# Reading a minibinder interface, side chain by side chain

A lone tryptophan sits among the arginines and hydrophobic side chains of a mostly helical site. It belongs to our target, a carboxymuconolactone decarboxylase-like domain-containing protein from Actinomycetes.

Target sequence: MSGAGPRIGPGGRRDLGLVTWAFTRLAGRVAGTEPPALFTVLGRARGLFRGWLHFAARLMPGGRLPRRDSELVILRVATLAHSDYELAHHRRLARRVGVSEAELERVAEGPEAPGWSERERLLLRATDELCELHDVTDETWAELSRQLDERRLIELLLLVGHYRMLATTLRALRIRPDRRRR

Starting binder: DEKEDRRKKFERLYRLFSEEIAEELKESKKKKKKNGDDDDDDDEDEEEDAADFLEMKIEYLRFLMYIA

Structure prediction before any mutation:
């Protein structure tokens, strides 16, 4: 029992309801995986799941940050949180918005790796600070504020916090990366 | 252009999502008929999902656009 798999199993049709169930199946097909366990497990808590996904959709794809910037930030959060689940999905998503294989490795190295633009380095540094310090230093904030307007600053903070929250949730639930389809 | 491509993608996903919902509804009816079980919990869940249906269908499609 212990270590056999996730602590809460994926919900079935009755657990998720028809529309959410259909969504998870289609999400798996378009992602090239089994229905994502994040959705099939969290979807058991129907009202909470619906509220959470409404919020998440406002960050991705509904956010103002360029998709590439957001994916780099998400990948860095997942790296620091050691979230294999998030890394598996977001490496795929990042490739779709122009993140190269070399850049995927560079995210794991961090903001000080050579090759980042000044803005990209700043975003990754801010992510590291948020994850390590639970804050952003005054110096980094000043640099961010010169490049991002208020809405994007708020979005960046929420994006990092949101993916940290998901990483914790996924780990506590022992959710493993979704199996890829052939 | 990009806006037209996104519209075509949205329309395709909308159709696929509608087809998946229809397929799952058909399978759900087969299971209810096969088991002979008229579960009121399922009816309540279907009503709750239906009440959220239009509002969350758009949000689900937006997320599908992201991951597609």
């Amino acid at each position: 029992m212990s270590g056999a798999g996730p602590r809460i199993g994926p919900g079935g049709r009755r657990d998720l309801g028809l529309v959410t169930w259909a969504f998870t199946r289609l999400a798996g097909r378009v992602a090239g995986t089994e229905p994502p366990a994040l959705f099939t497990v969290l979807g058991r808590a129907r009202g909470l799941f619906r509220g959470w996904l409404h919020f998440a959709a406002r960050l991705m794809p509904g956010g103002r940050l360029p998709r590439r910037d957001s994916e780099l930030v998400i990948l860095r959060v997942a790296t620091l949180a050691h979230s294999d689940y998030e890394l598996a999905h977001h490496r795929r998503l990042a490739r779709r918005v122009g993140v190269s294989e070399a850049e995927l490795e560079r995210v794991a190295e961090g903001p000080e790796a050579p090759g980042w633009s000044e803005r990209e380095r700043l975003l990754l540094r801010a992510t590291d600070e948020l994850c390590e310090l639970h804050d952003v230093t005054d110096e980094t904030w000043a640099e961010l504020s010169r490049q991002l307007d208020e809405r994007r600053l708020i979005e960046l903070l929420l994006l990092v916090g949101h993916y940290r929250m998901l990483a914790t949730t996924l780990r506590a639930l022992r959710i493993r990366p979704d199996r890829r389809r052939r | 252009d990009e806006k037209e491509d996104r519209r075509k993608k949205f329309e395709r996903l909308y159709r696929l999502f509608s087809e998946e919902i229809a397929e799952e509804l058909k399978e759900s009816k087969k299971k209810k008929k096969k088991n002979g079980d008229d579960d009121d919990d399922d009816d309540e869940d279907e009503e709750e999902d239906a009440a959220d249906f239009l509002e969350m269908k758009i949000e689900y499609l937006r997320f599908l656009m992201y991951i597609a």

The binder has 68 residues, with two helices joined by a highly charged loop. Every structure and binding effect here is computed, not measured. Replacements are always in the binder, and each variant is compared with the reference, the best design so far. Since replacements come in groups, explanations are inferences.

## Variant 1

For binding, is the variant with p.Glu24Arg, p.Asp49Lys and p.Glu59Asn an upgrade or a downgrade? A predicted downgrade, with no reliable pose. In the reference, Glu24 hydrogen-bonds to the target's Trp21 and forms a salt bridge with its Arg25. An arginine there would face a like charge, a plausible cost.

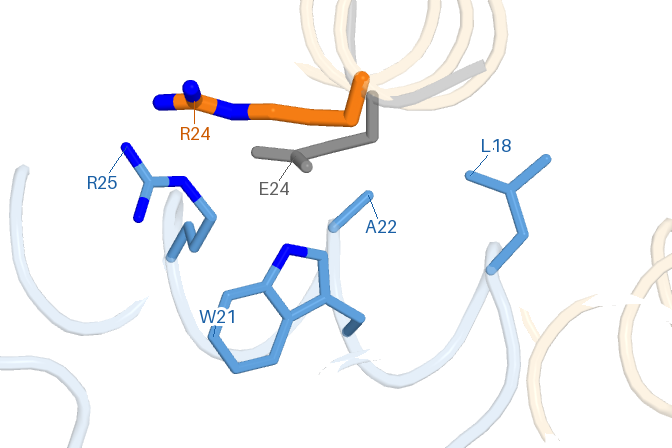
p.Glu24Arg overlaid on the reference pose near target Trp21 and Arg25, with the old side chain gray, the new orange and target residues blue. Dashes in these pictures mark polar contacts in a single prediction; the description keeps to bonds found in a majority of the models.

## Variant 2

Do p.Leu16Asn, p.Asp42Gln, p.Arg62His and p.Phe63Ser make binding better, worse or the same? Far worse, by prediction, and the pose is uncertain. The reference rests Leu16 on target Leu26, and Phe63 on target Phe23, Phe39 and Leu53. Small polar groups probably cover these oily surfaces poorly.

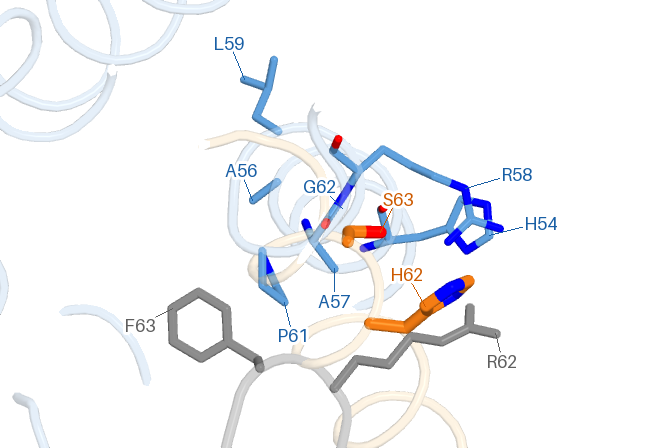
p.Phe63Ser and p.Arg62His overlaid on the reference pose near target Ala57 and Pro61.

## Variant 3

Would p.Glu20Leu, p.Glu46Leu, p.Tyr60Met and p.Ile67Leu be expected to raise or lower binding? Neither, so the reference stays. Leu20 gives up salt bridges to target Arg25 and Arg29, while Leu46 finds target Leu18. Met60 loses tyrosine's hydrogen bond to target Thr20 but keeps most of its packing. Gains and losses may cancel.

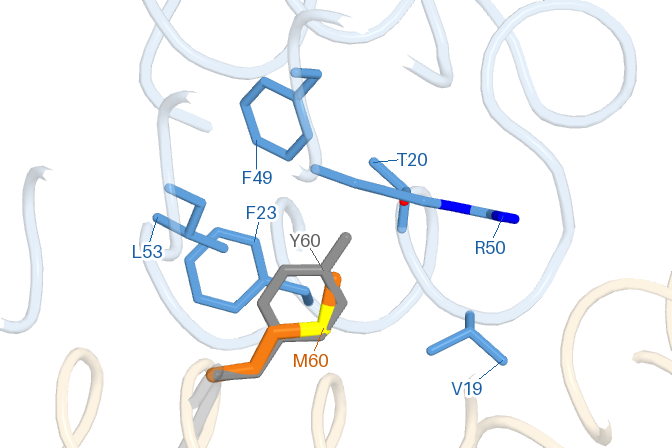
p.Tyr60Met among target Val19, Thr20, Phe23 and Leu53.

## Variant 4

With p.Asp49Gln, p.Phe53Ser, p.Met56Asn and p.Tyr66Leu, does the binder hold on less or more avidly? Less avidly, the prediction says, without settling on a pose. The reference's Phe53 and Met56 lie against target Val19 and Arg50, and shorter polar residues may forfeit that packing. Leucine also cannot make Tyr66's hydrogen bonds to target Glu71 and His90.

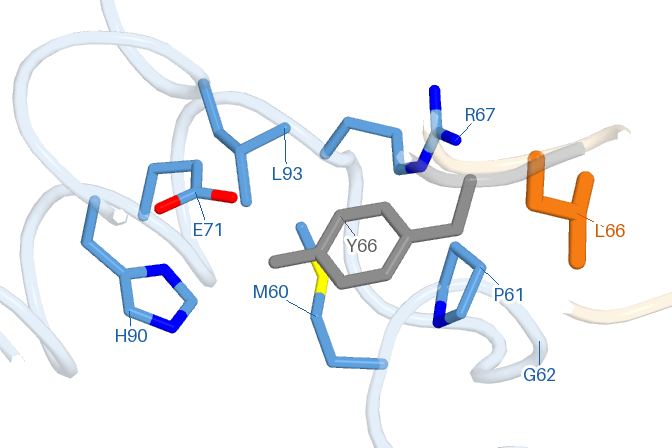
p.Tyr66Leu near target Met60, Pro61, Glu71 and His90.

## Variant 5

Do p.Leu25Asp, p.Asp42Tyr, p.Tyr60Glu and p.Phe63Tyr amount to an upgrade or a downgrade? A large predicted downgrade, with no dependable pose. In the reference, Leu25 touches target Leu18, and Tyr60 lies on target Val19, Phe23 and Leu53. Burying acids there would mean stripping away their water, which is costly.

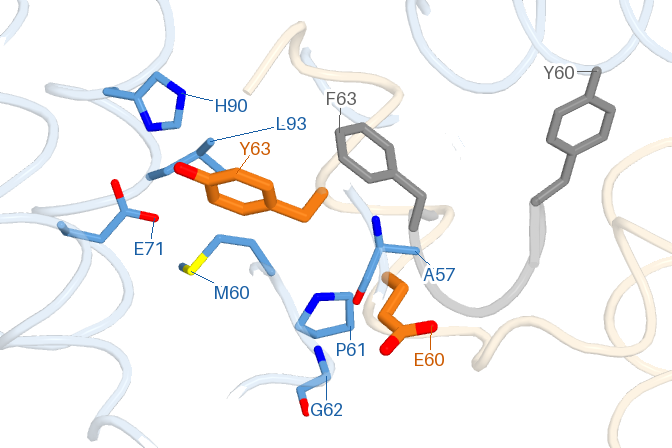
p.Tyr60Glu and p.Phe63Tyr overlaid on the reference pose, with target Ala57, Met60 and Pro61.

## Variant 6

Is binding better, worse or the same with p.Ser28Ala, p.Glu46Leu and p.Ala68Ser? Worse in the calculation, and the pose is unresolved. Ser28 and Glu46 only graze target Arg13 in the reference, while Ala68 touches target Val30. These modest contacts do not explain the loss.

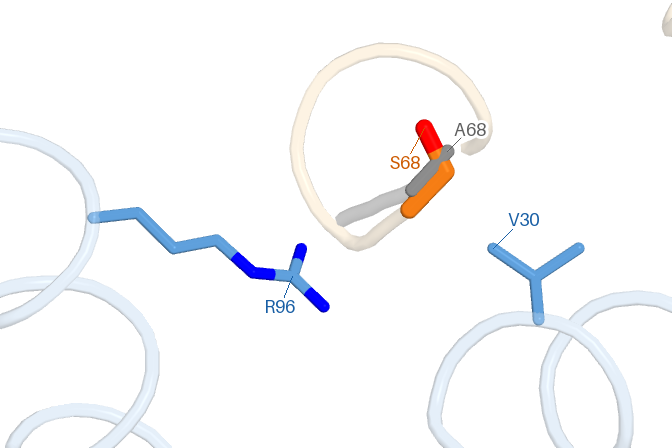
p.Ala68Ser beside target Val30 and Arg96.

## Variant 7

Should we expect p.Leu13Phe, p.Phe17Ser and p.Glu46Asp to raise or lower binding? Lower it sharply, most likely, and no trustworthy pose emerges. The reference's Phe17 spans target Ala22, Phe23 and Leu26, whereas the other two positions hardly touch. Losing that ring is the natural suspect.

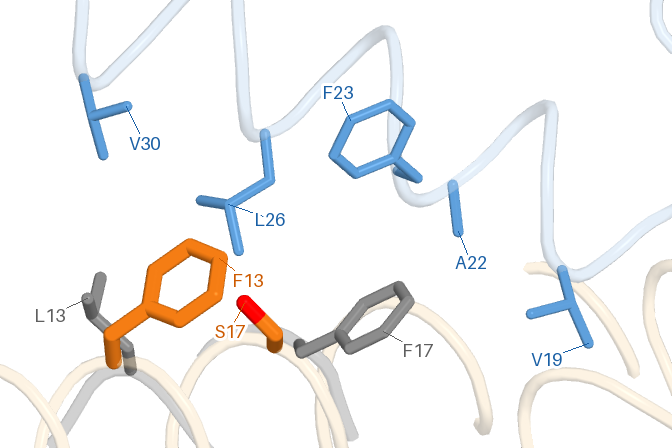
p.Phe17Ser and p.Leu13Phe overlaid on the reference pose near target Ala22, Phe23 and Leu26.

## Variant 8

Does the variant with p.Asp42Phe, p.Asp43Met, p.Phe53Met and p.Phe63Ile bind less or more avidly? More avidly, by prediction, and it becomes the reference. Ile63 keeps the ring's partners and adds target Ala57, suggesting that a branched hydrophobe fits well. Met53 still covers target Val19. Phe42 trades a salt bridge with target Arg14 for packing on Arg13, and Met43 makes no lasting contact.

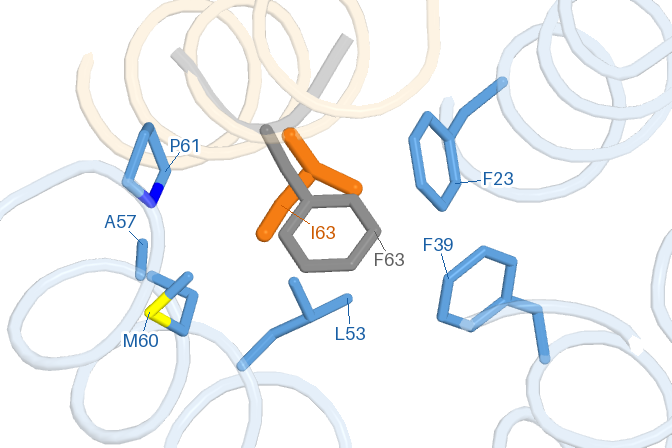
p.Phe63Ile among target Phe23, Phe39, Leu53 and Ala57.

## Variant 9

Are p.Lys31Glu, p.Asp45Glu and p.Glu59Asp together an upgrade or a downgrade? A predicted upgrade, and all three carry forward. The charge reversal at 31 creates a salt bridge with target Arg13, a plausible gain. Asp59 keeps the hydrogen bond to target His54. Yet positions 45 and 59 both lose salt bridges, so tallying ion pairs would mislead us.

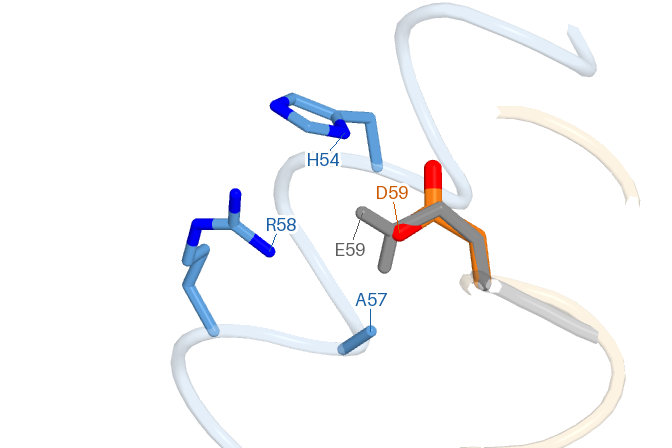
p.Glu59Asp near target His54, Ala57 and Arg58.

## Variant 10

Do p.Ser28Ala, p.Tyr60Met and p.Tyr66Val leave binding better, worse or the same? Better, as modelled, making this the new reference. Ala28 settles against target Arg13, and alanine favors helices. Met60 again keeps most of tyrosine's packing. Val66 stays on the target's Met60 and Pro61 and reaches its Arg67, but loses the hydrogen bond to its Glu71. Neither tyrosine hydroxyl appears essential.

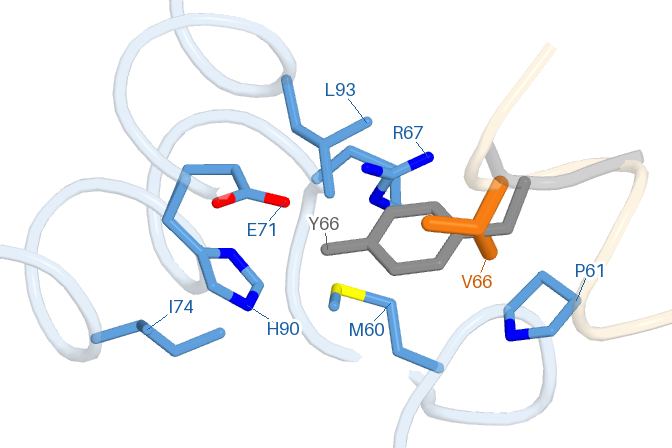
p.Tyr66Val near target Met60, Pro61, Arg67 and Glu71.

## Variant 11

Would p.Leu13Asn, p.Glu24Leu and p.Glu55Leu be expected to raise or lower binding? Lower it greatly, most likely. Leu24 retains target Ala22 but has no carboxylate for Trp21 or Arg25. Nearby, binder Leu16 leaves target Leu26, so the first helix may be seated less well. Leu55 still touches target His54.

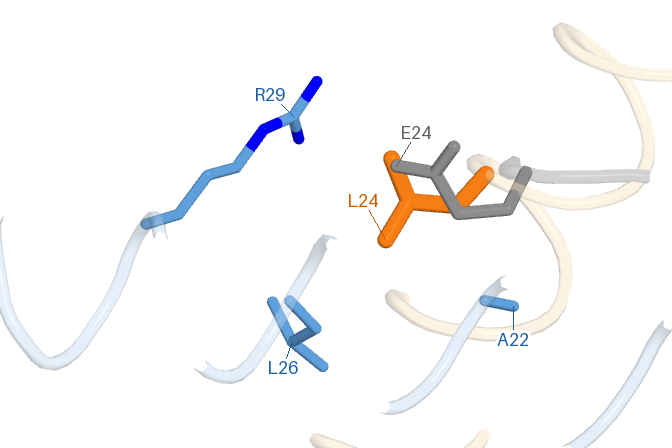
p.Glu24Leu near target Ala22, Leu26 and Arg29, with the old binder overlaid on the new pose.

## Variant 12

With p.Glu20Leu, p.Met56Leu and p.Ile67Leu, is binding less or more avid? Less avid, by prediction. Leu20 sheds the salt bridges to target Arg25 and Arg29, and Leu67 exchanges target Val30, Ala31 and Phe39 for Ala27. Both replacements were tolerated in variant 3, so their cost may depend on context.

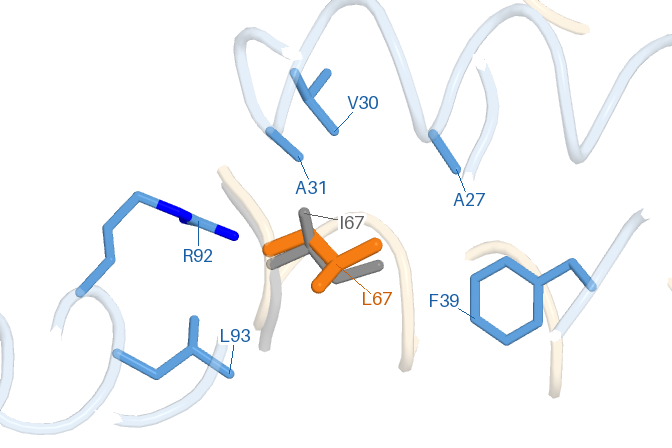
p.Ile67Leu near target Ala27, Val30, Ala31 and Phe39.

## Variant 13

Is combining p.Glu20Leu, p.Ile67Leu and p.Ala68Ser an upgrade or a downgrade? A computed downgrade. Ser68 preserves alanine's contacts, while Leu67 keeps target Phe39 but misses Val30 and Ala31. Neither position 20 nor binder Glu24 now pairs with target Arg25, which may weaken the first helix's hold.

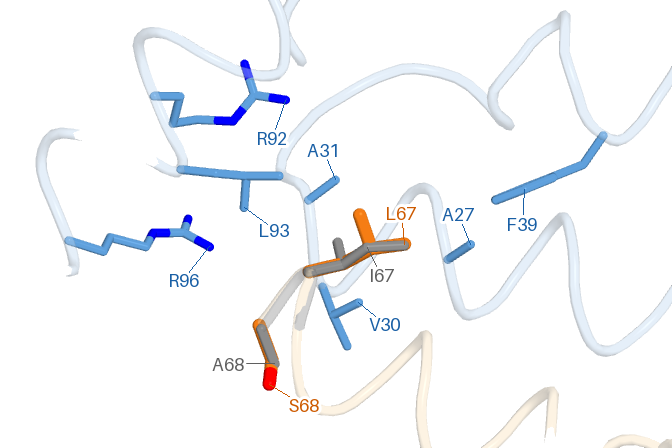
p.Ile67Leu and p.Ala68Ser near target Val30, Phe39 and Arg96.

## Variant 14

Is binding better, worse or the same with p.Phe17Leu, p.Glu24Tyr and p.Met56Leu? Far worse, in the model. Leu17 fails to reach target Leu26. Tyr24 touches target Trp21 and hydrogen-bonds to Arg13, but loses glutamate's bonds to Trp21 and Arg25. The new contacts seem a poor exchange.

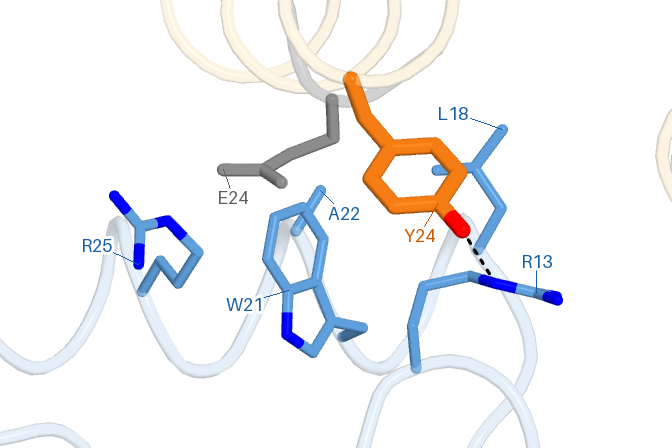
p.Glu24Tyr among target Arg13, Trp21 and Arg25.

## Variant 15

Should p.Ala28Asp, p.Asp39Ile, p.Glu45Asp and p.Ala68Gly raise or lower binding? Lower it, the prediction suggests, although Asp28 gains a salt bridge with target Arg13. Gly68 keeps the backbone hydrogen bond to target Arg96 but has no methyl for Val30. That loss, or aspartate's poor helix propensity, could outweigh the gain.

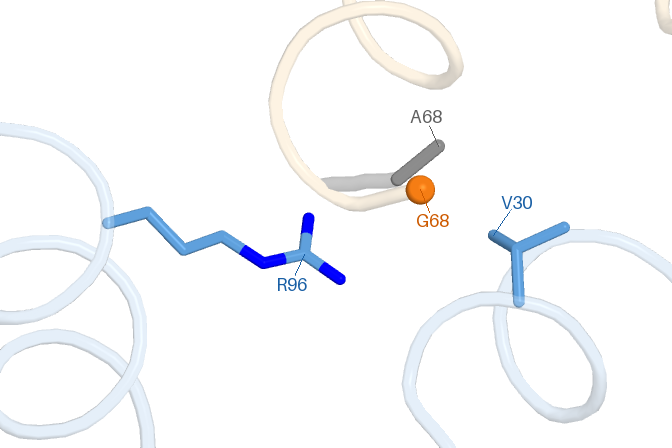
p.Ala68Gly beside target Val30 and Arg96.

## Variant 16

Does the variant with p.Leu16Gly, p.Glu24Asp and p.Met53Phe bind less or more avidly? Far less avidly, as computed, with no credible pose. Aspartate keeps the charge but may be too short to engage both target Trp21 and Arg25. Glycine removes the side chain covering target Leu26 and may loosen the helix.

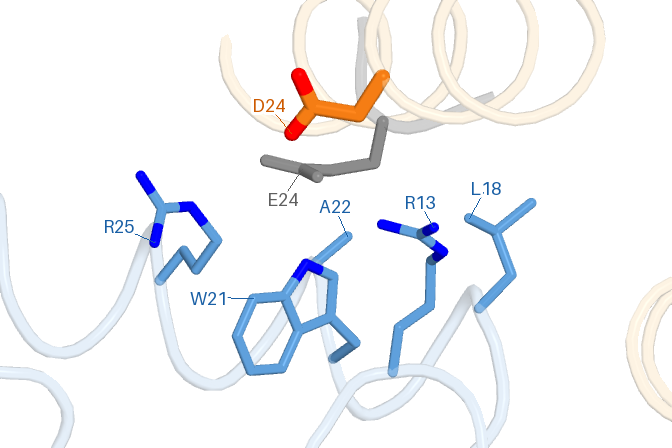
p.Glu24Asp overlaid on the reference pose near target Trp21 and Arg25.

## Variant 17

Do p.Leu25Lys, p.Asp39Ser and p.Phe42Glu give an upgrade or a downgrade? Neither; the prediction is a sideways move, and the reference stands. Lys25 still rests on target Leu18, presumably through its hydrocarbon stem. Loop positions 39 and 42 have little contact to lose.

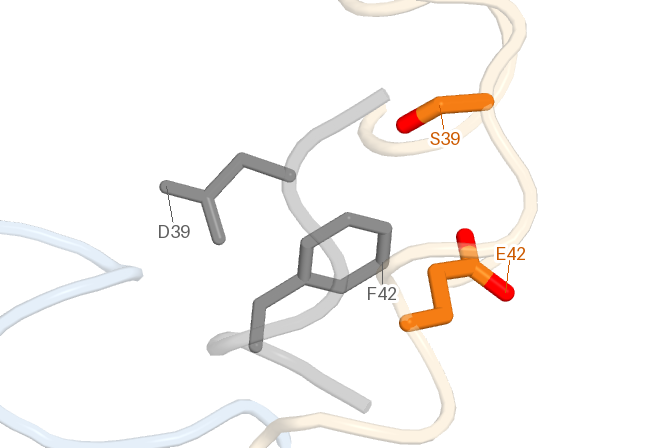
p.Phe42Glu and p.Asp39Ser, with the old binder overlaid on the new pose and no target residue close enough to draw.

## Variant 18

Do p.Phe17Met, p.Glu20Phe, p.Glu55Thr and p.Leu64Ile make binding better, worse or the same? Far worse, by prediction. Met17 holds only target Phe23, Phe20 cannot form salt bridges, and binder Glu24 loses its bonds to target Trp21 and Arg25. Ile64 keeps its packing and adds target Val30, so the trouble probably lies in the first helix.

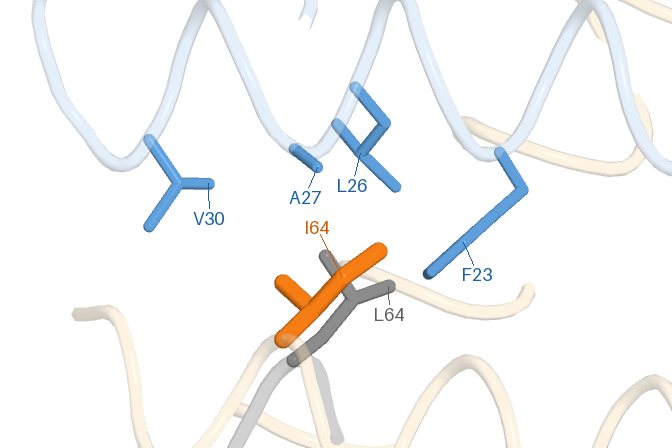
p.Leu64Ile among target Phe23, Leu26, Ala27 and Val30.

## What does this target want from a binder?

The best design is variant 10, which accumulates the replacements of variants 8, 9 and 10. Its interface is confidently modelled, and its predicted binding is far better than the starting binder's.

Final binder: DEKEDRRKKFERLYRLFSEEIAEELKEAKKEKKKNGDDDDDFMEEEEEDAADMLEMKIDMLRILMVIA

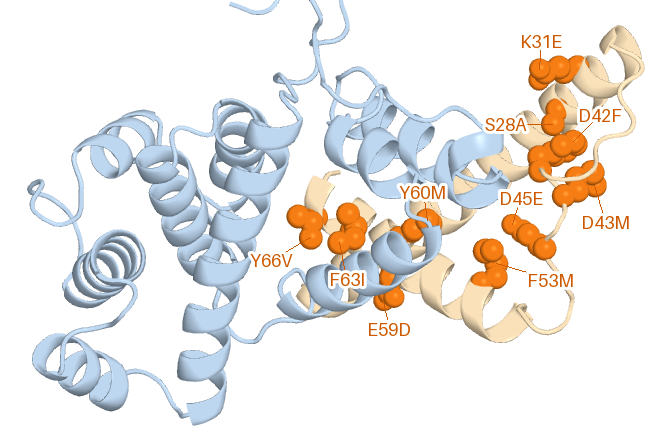
The final complex, target pale blue and binder pale orange, with side chains that differ from the start as orange spheres.

On the binder's first helix, the predictions favor Phe17 across target Ala22, Phe23 and Leu26, with Leu16 beside it, and Glu24 engaging target Trp21 and Arg25. Every variant altering one of these three fares worse, though none isolates a single replacement. Glu20 suits target Arg25 and Arg29, and Ala28 and Glu31 suit target Arg13.

On the second helix, they favor aliphatic side chains: Met53, Met60, Ile63 and Leu64 along target Val19, Phe23, Leu26 and Leu53, Val66 at target Pro61, and Ile67 and Ala68 at target Val30. Asp59 supplies a hydrogen bond to target His54, while loop positions 39 and 42 seem permissive.

The predictions discourage polar or charged groups on the hydrophobic core, shrinking Phe17, and changing Glu24 even to aspartate. An extra contact elsewhere does not appear to repay those losses.